The target is a putative beta-lactamase-inhibitor-like PepSY-like domain-containing protein from Elizabethkingia.

Target sequence: MKKVFLTVLSVFTLSTAFISCNDGGDIAIETTEVKTTDLPVKAQAFLTAGYGDVQVKEVRKADIGDGKFAYTVELVDGSRIDFDNNGDWTTIDSKVKPVPTAAVPAAITAYIKTNYQPGDVITYINKNQKGYFVKITNNIKLTFDANGNFTNNGW

Starting minibinder sequence: SEEEAKKEFLKKIKGYKKKSDKLVDILDENPGDSDDYYEKFLIHQNEKVIKIMEESEIEDEEVKEELEKIKEDLIKQIEKLRKELQ

The two are predicted to dock like this:
Amino acid sequence: MKKVFLTVLSVFTLSTAFISCNDGGDIAIETTEVKTTDLPVKAQAFLTAGYGDVQVKEVRKADIGDGKFAYTVELVDGSRIDFDNNGDWTTIDSKVKPVPTAAVPAAITAYIKTNYQPGDVITYINKNQKGYFVKITNNIKLTFDANGNFTNNGW
Amino acid sequence: SEEEAKKEFLKKIKGYKKKSDKLVDILDENPGDSDDYYEKFLIHQNEKVIKIMEESEIEDEEVKEELEKIKEDLIKQIEKLRKELQ
Repeated sequence: MKKVFLTVLSVFTLSTAFISCNDGGDIAIETTEVKTTDLPVKAQAFLTAGYGDVQVKEVRKADIGDGKFAYTVELVDGSRIDFDNNGDWTTIDSKVKPVPTAAVPAAITAYIKTNYQPGDVITYINKNQKGYFVKITNNIKLTFDANGNFTNNGW
Repeated sequence: SEEEAKKEFLKKIKGYKKKSDKLVDILDENPGDSDDYYEKFLIHQNEKVIKIMEESEIEDEEVKEELEKIKEDLIKQIEKLRKELQ
């Protein structure tokens, strides 16, 4: 057997950077801790604009192949913001203050204002190719399409 | 021994396969709890593991057959994940 076996063994010792709870357990993704200034400029601007009053606790960088990276930012208040390689946010899990209004498509904000109480706020938003997955007050889950139009309750 | 090294390699590949299967199930069951980059990461990891299996110089026919089955399954996962990212 050749040195390839030692390389395989090292690959399987990866640890998770994913902290959120999923059914069935944690998902392990290899990450490297980096500085806030190592984030894409667009991600840095988002943090300043939406979370400038909250100190960054940790920034982690994940190699997702094809020369591209993803980033996870943990704030001191326990909030988490994920960014793609371009610095566009992909997940905002805001533990203390609401998800910044500027991050949310106006159609989603309008739907919630129309159909829920004035005190109900967005606490979580995930954006992917299928659309938006939103949590509001009391862990109410809502799904919207890529244009921000409501599609269904639940995920 | 060489025999123990082959068994340990196969065991590690099988361990990876179990983890990749579980991750695919979690992603399928929790569409709002994951970013597209988890699918991209898994595609990348499957490609790395497939390459490691292809570069292995294992002559044991039983082990080679088991590795080929796992390789086929990992390729199917890649195809599924790429389709979902479209």

All structures and binding outcomes here are computed predictions, not measurements.

## Step 1: Tyr16Trp

Tyr16, in the binder's first helix, rests on the target's Phe12. After Tyr16Trp, is the binder predicted to attach better?

No, about as before, so the starting design remains the reference. Tryptophan makes no lasting contact, which suggests that this ring pairing matters little.

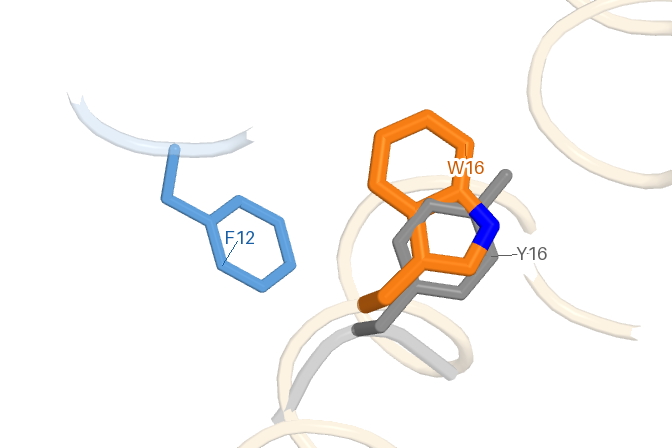
Tyr16Trp beside target Phe12, with the old side chain gray, the new one orange and target residues blue. Only one of the repeated predictions is pictured each time, with dashes for its possible hydrogen bonds; some don't hold up in repeat predictions, and the text doesn't count them.

## Step 2: Gln45Glu

Gln45, in the binder's second helix, grazes the target's Val11. Would the Gln45Glu variant lose grip in the model?

No, its predicted grip stays the same, and the change is dropped. The binder repositions, and glutamate only brushes target Thr16. Contacts gained at target Gly25 and Asp26 may offset those lost at Ile64 and Asp82.

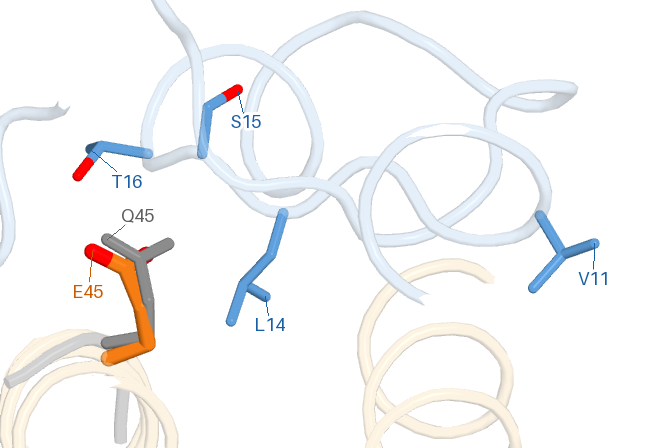
Gln45Glu with target Val11, Leu14, Ser15 and Thr16.

## Step 3: Ser34Phe + Glu55Val

The binder's loop residue Ser34 hydrogen-bonds through its backbone to target Asn126, while Glu55 skims target Val4. Does Ser34Phe + Glu55Val favour predicted binding or disfavour it?

It favours it strongly, and the pair becomes the reference. The binder settles differently, with Phe34 against target Ile27 and Val55 making no lasting contact. Covering a hydrophobic side chain with a ring is a plausible gain, though neither change is tested alone.

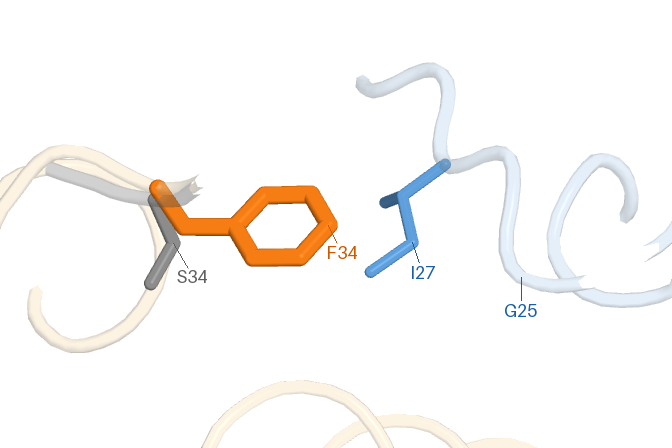
Ser34Phe with target Gly25 and Ile27.

## Step 4: Asp35Ser

The binder's Asp35 hydrogen-bonds to target Thr90, Thr91 and Asn126, but lies close to the target's Asp82. Is predicted binding preserved in the Asp35Ser variant?

Preserved and improved, so serine is carried forward. It touches the target only lightly, while the backbone of binder Pro31 gains a hydrogen bond to Asn126. Relieving repulsion between two negative charges probably outweighs the bonds given up.

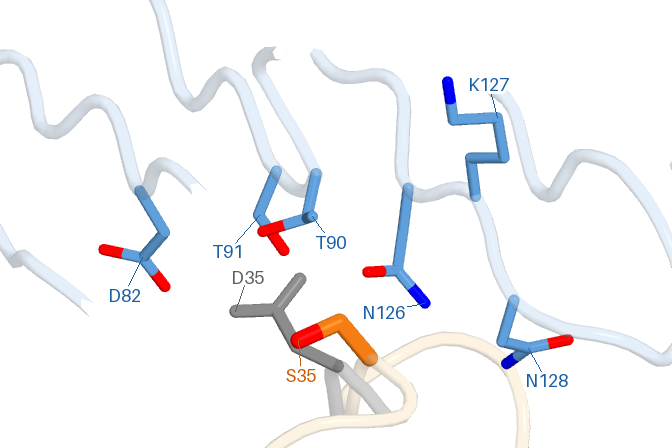
Asp35Ser with target Asp82, Thr90, Thr91 and Asn126.

## Step 5: Gly32Asn

The backbone of binder Gly32 hydrogen-bonds to the target's Tyr124 and Asn126. With Gly32Asn, does the modelled binder attach better?

No, it attaches far less well, and glycine stays. Asparagine reaches target Phe133 and Trp155, but the binder moves, losing this residue's bond to Tyr124 and Pro31's bond to Asn126. The side chain may be too large to let the loop lie as before.

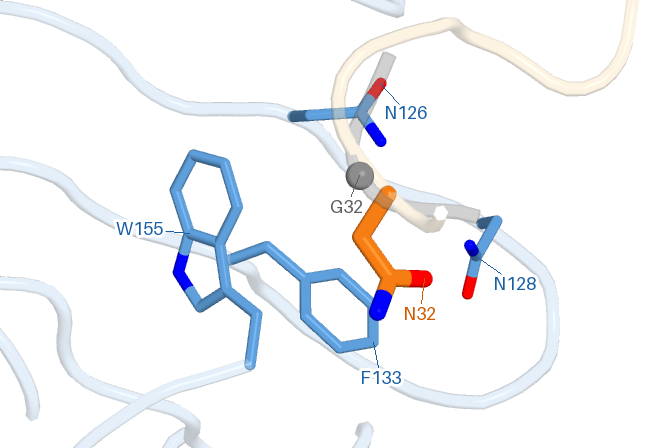
Gly32Asn with target Asn126, Asn128, Phe133 and Trp155.

## Step 6: Ile52Glu

Ile52, in the binder's second helix, leans on target Val11. If Ile52Glu were made, would it be expected to lose grip?

No, the expected grip is much the same, and the reference stands. Glutamate still meets Val11, so this contact apparently does not demand a hydrophobic residue.

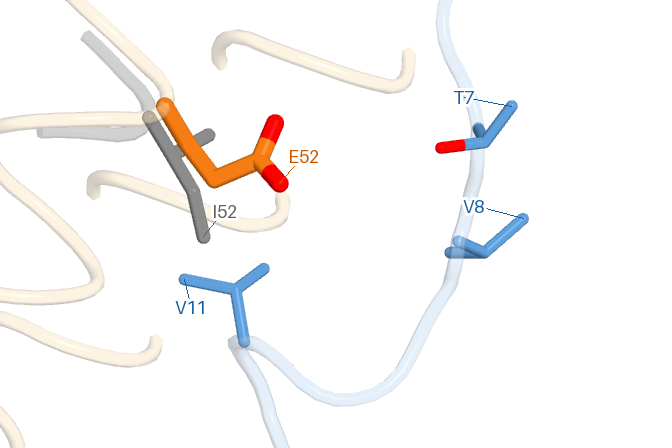
Ile52Glu with target Thr7, Val8 and Val11.

## Step 7: Tyr16Gln + Pro31Leu

In the reference, Tyr16 touches target Phe18. Pro31 sits against target Phe133, its backbone bonded to Asn126 and Asn128. Does the model have Tyr16Gln + Pro31Leu favouring binding or disfavouring it?

Disfavouring it, so both are discarded. Gln16 meets target Phe12. Leu31 lies against Asn128 and Lys130, keeping the Asn128 bond but losing Asn126 and Phe133. Proline's rigid ring may help shape the loop, although the change at position 16 could share the blame.

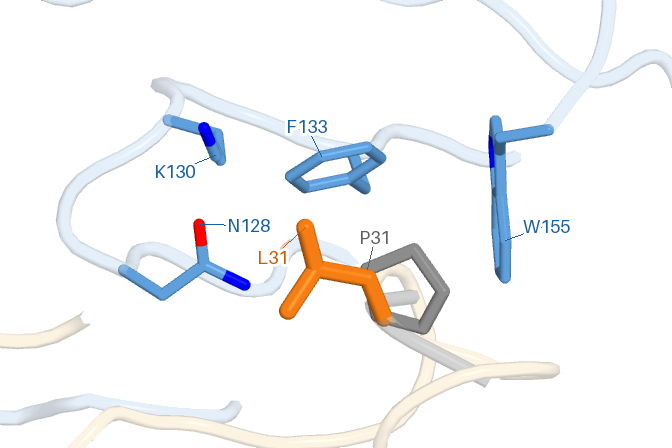
Pro31Leu with target Asn128, Lys130, Phe133 and Trp155.

## Step 8: Lys22Ser + Gly32Met + His44Tyr

Binder Lys22 touches target Cys21, Gly32 bonds to Tyr124 and Asn126, and His44 lies along target Asp63, Ile64 and Gly65. Does predicted binding survive Lys22Ser + Gly32Met + His44Tyr?

No, it is greatly reduced, and none is kept. Ser22 lets go of Cys21, while Tyr44 keeps histidine's partners. Met32 retains its backbone bonds and reaches target Phe133 and Trp155, but the binder shifts and Pro31 loses its hold on Asn126, Asn128 and Phe133. The resemblance to Gly32Asn points to crowding, without isolating it.

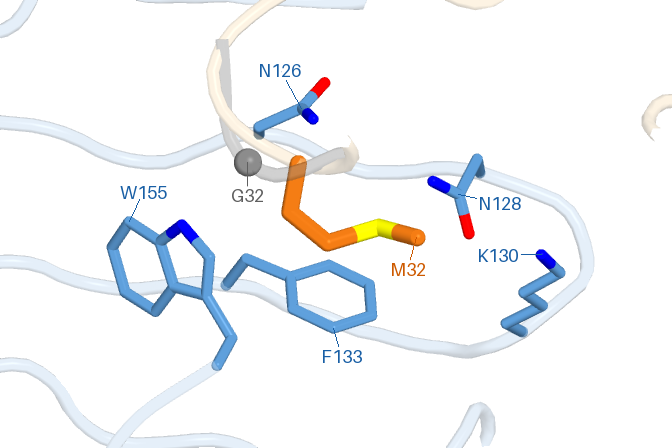
Gly32Met with target Asn126, Asn128, Phe133 and Trp155.

## Step 9: Tyr37Trp

Tyr37, early in the binder's second helix, nestles against target Ile64, Ala70 and Asp82. After Tyr37Trp, is attachment predicted to be better?

Yes, the modelled binder attaches better and becomes the reference. Tryptophan keeps Ile64 and Ala70, adds target Ile29 and Ala62, and hydrogen-bonds to Asp82. Binder Ser35 and His44 also gain hydrogen bonds. The larger ring likely fills this mostly hydrophobic patch more fully, with its NH suiting the polar rim.

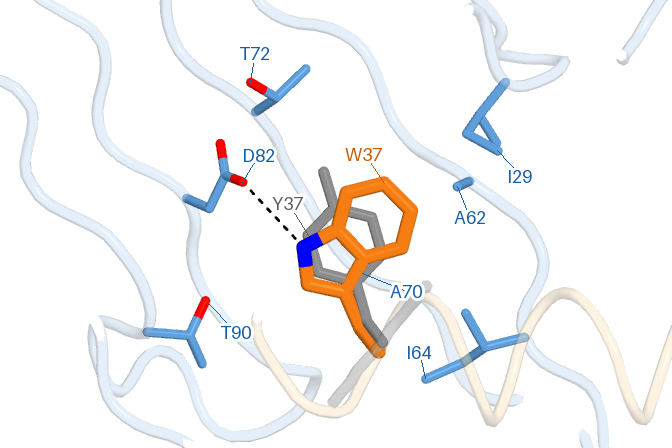
Tyr37Trp with target Ile29, Ala62, Ile64, Ala70 and Asp82.

## Step 10: Glu39Pro

Glu39, in the binder's second helix, has no regular partner on the target. Would Glu39Pro cost the binder grip in the prediction?

Yes, its predicted grip loosens, so glutamate stays. Proline finds no partner either, and contacts do not explain the loss. Lacking a backbone NH, it may disturb the helix that presents Trp37.

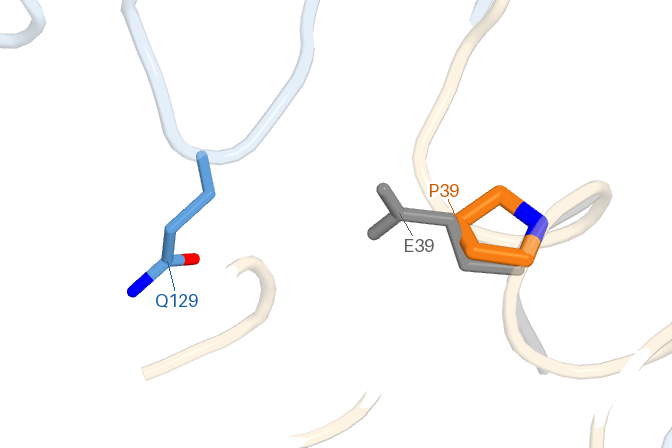
Glu39Pro near target Gln129.

## Step 11: Gly15Glu

Gly15, in the binder's first helix, makes no sustained contact with the target. Does Gly15Glu favour or disfavour computed binding?

Neither, it seems, and the reference is unchanged. Glutamate also stays clear of the target. It generally suits a helix better than glycine does, but no benefit shows here.

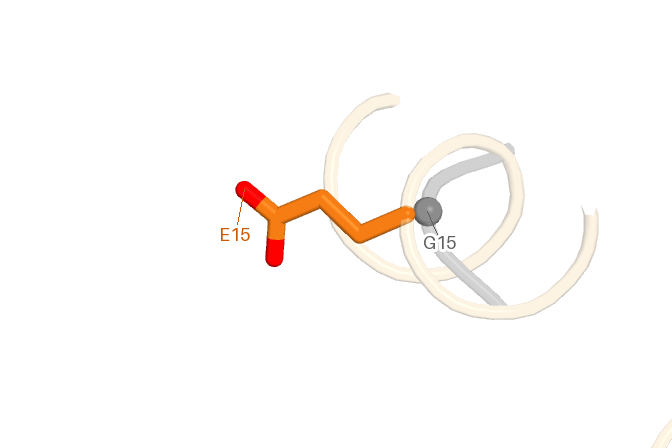
Gly15Glu, with no target residue close enough to be drawn.

## Step 12: Asn30Arg + Asp33Gln + Lys48His

Binder Asn30 and Lys48 have no consistent target contacts, and Asp33 only brushes target Tyr124, Asn126 and Trp155. Is modelled binding preserved with Asn30Arg + Asp33Gln + Lys48His?

No, it falls sharply, and all are set aside. Arg30 grazes target Gly24 and Gly25, Gln33 keeps the same faint contacts, and His48 engages nothing. Among other losses, binder Ser35 gives up its backbone bond to Asn126. These modest differences do not account for so large a drop.

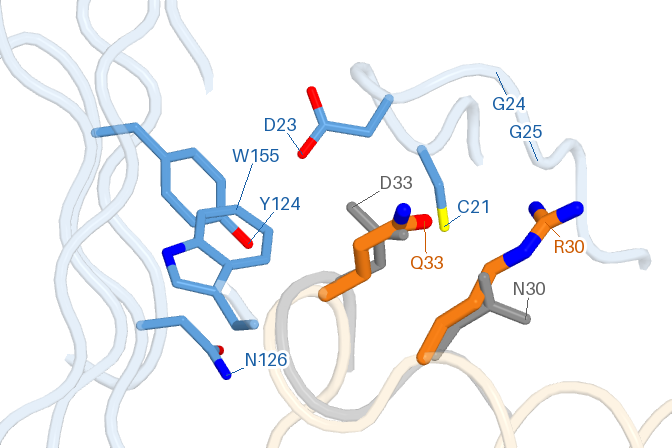
Asp33Gln and Asn30Arg with target Gly24, Gly25, Tyr124, Asn126 and Trp155.

## Step 13: Asp33Leu + Tyr38His + Phe41Tyr

Binder Asp33 sits loosely by target Tyr124, Asn126 and Trp155, while Tyr38 and Phe41 both touch target Ile29. With Asp33Leu + Tyr38His + Phe41Tyr, is the binder expected to attach better?

Yes, it is predicted to attach better, and all three enter the reference. Leu33 rests on Trp155, and His38 just skims Ile29 and Asp82. Tyr41 keeps Ile29 and hydrogen-bonds to the backbone of target Glu30, while Trp37 switches its bond from Asp82 to Thr90. The new hydrophobic contact and the tyrosine hydroxyl could both help, but their shares cannot be separated.

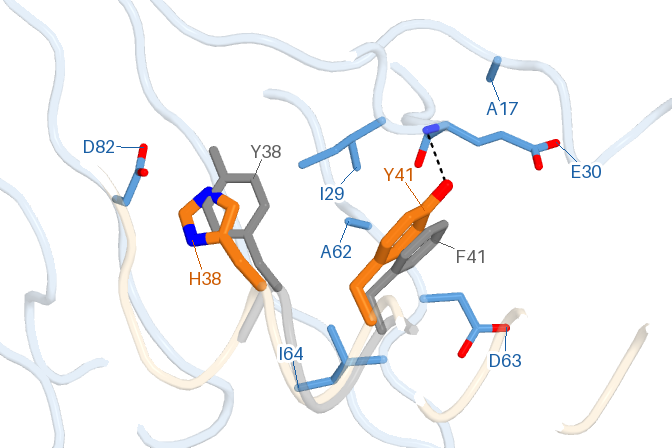
Phe41Tyr and Tyr38His with target Ile29, Glu30 and Asp82.

## Step 14: Phe34Glu + Tyr41Asp

Binder Phe34 covers target Cys21 and Ile27, its backbone bonded to Asn126 and Asn128. Tyr41 holds target Ile29 and Glu30. Would Phe34Glu + Tyr41Asp lose grip in the model?

Yes, its predicted grip loosens greatly, and both rings stay. Glu34 keeps only the backbone bonds, Asp41 touches Ile64 instead, and binder Pro31 loses its hydrogen bonds. A new salt bridge from binder Lys48 to Glu30 does not compensate. Acids are probably poor cover for these hydrophobic residues, particularly with the target's own acidic groups nearby.

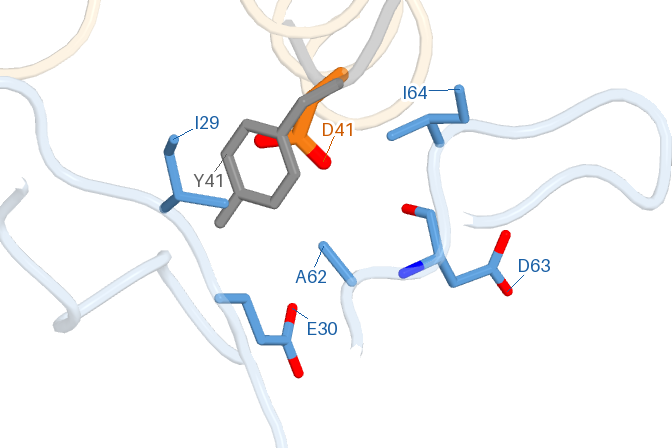
Tyr41Asp with target Ile29, Glu30, Asp63 and Ile64.

## Step 15: Leu23Ile + Gly32Ser

Binder Leu23 meets target Ile27, and Gly32 makes its backbone bonds to Tyr124 and Asn126. Does Leu23Ile + Gly32Ser favour predicted binding or disfavour it?

Neither, apparently, so the reference holds. Ile23 keeps Ile27. Ser32 keeps both bonds and touches target Phe133 and Trp155, while binder Leu33 loses Trp155. Serine seems small enough to fit where asparagine and methionine may crowd the loop.

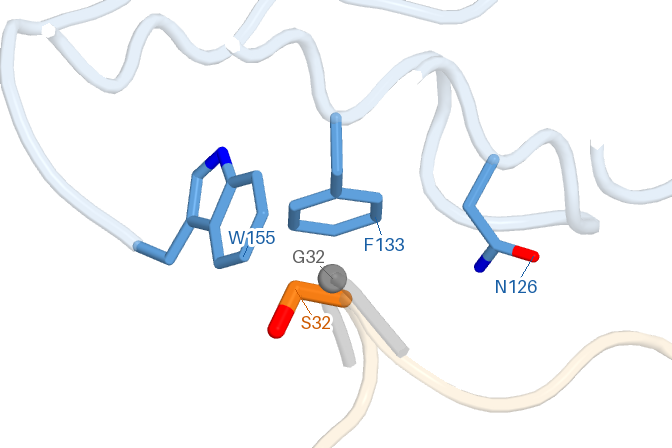
Gly32Ser with target Asn126, Phe133 and Trp155.

## Step 16: Ile26Leu

Ile26, in the binder's first helix, lies against target Ile27. Is computed binding preserved in the Ile26Leu variant?

Yes, essentially preserved, and the change is not adopted. Leucine keeps Ile27 and adds target Cys21, suggesting that either hydrophobic shape serves.

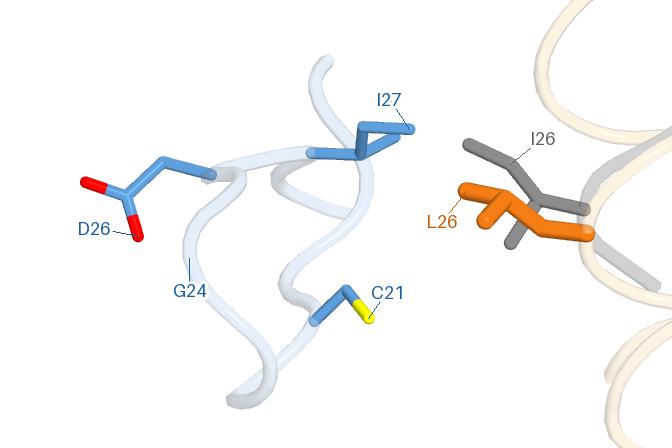
Ile26Leu with target Cys21, Gly24, Asp26 and Ile27.

## What does this target want?

The best design is the reference from step 13, carrying Asp33Leu + Ser34Phe + Asp35Ser + Tyr37Trp + Tyr38His + Phe41Tyr + Glu55Val. Its interface is modelled with confidence, and it is predicted to bind far better than the start.

Final sequence: SEEEAKKEFLKKIKGYKKKSDKLVDILDENPGLFSDWHEKYLIHQNEKVIKIMEVSEIEDEEVKEELEKIKEDLIKQIEKLRKELQ

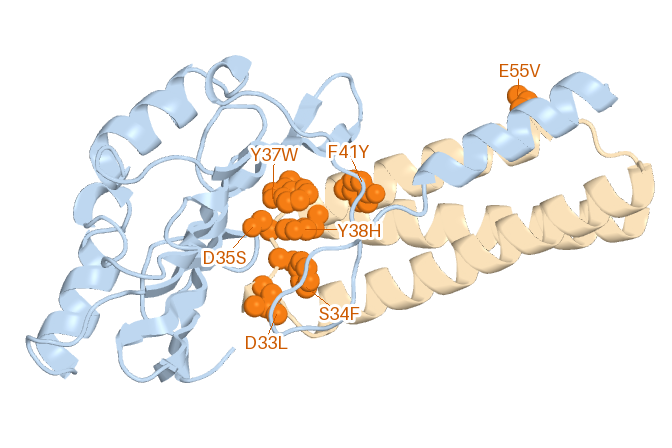
The final complex, with the target pale blue, the binder pale orange and side chains that differ from the start as orange spheres.

The predictions favour a binder loop whose backbone, at positions 31, 32 and 34, hydrogen-bonds to target Tyr124, Asn126 and Asn128. That loop does best with proline at 31, glycine or serine at 32, and a small, uncharged polar residue at 35, near target Asp82 and Thr90.

Around it they favour hydrophobic cover: Trp37 on target Ile29, Ile64 and Ala70, Phe34 on Cys21 and Ile27, Leu33 on Trp155, and Tyr41 on Ile29 with a bond to Glu30. Of these, only Trp37 is tested alone. Binder Asp36, Lys40 and His44 extend the interface to target Gln129, Ile64 and Asp63, while leucine or isoleucine at 23 and 26 suits Ile27.

The predictions argue against larger side chains at binder position 32, a negative charge at 35, acids replacing the rings at 34 and 41 together, and proline within the helix at 39.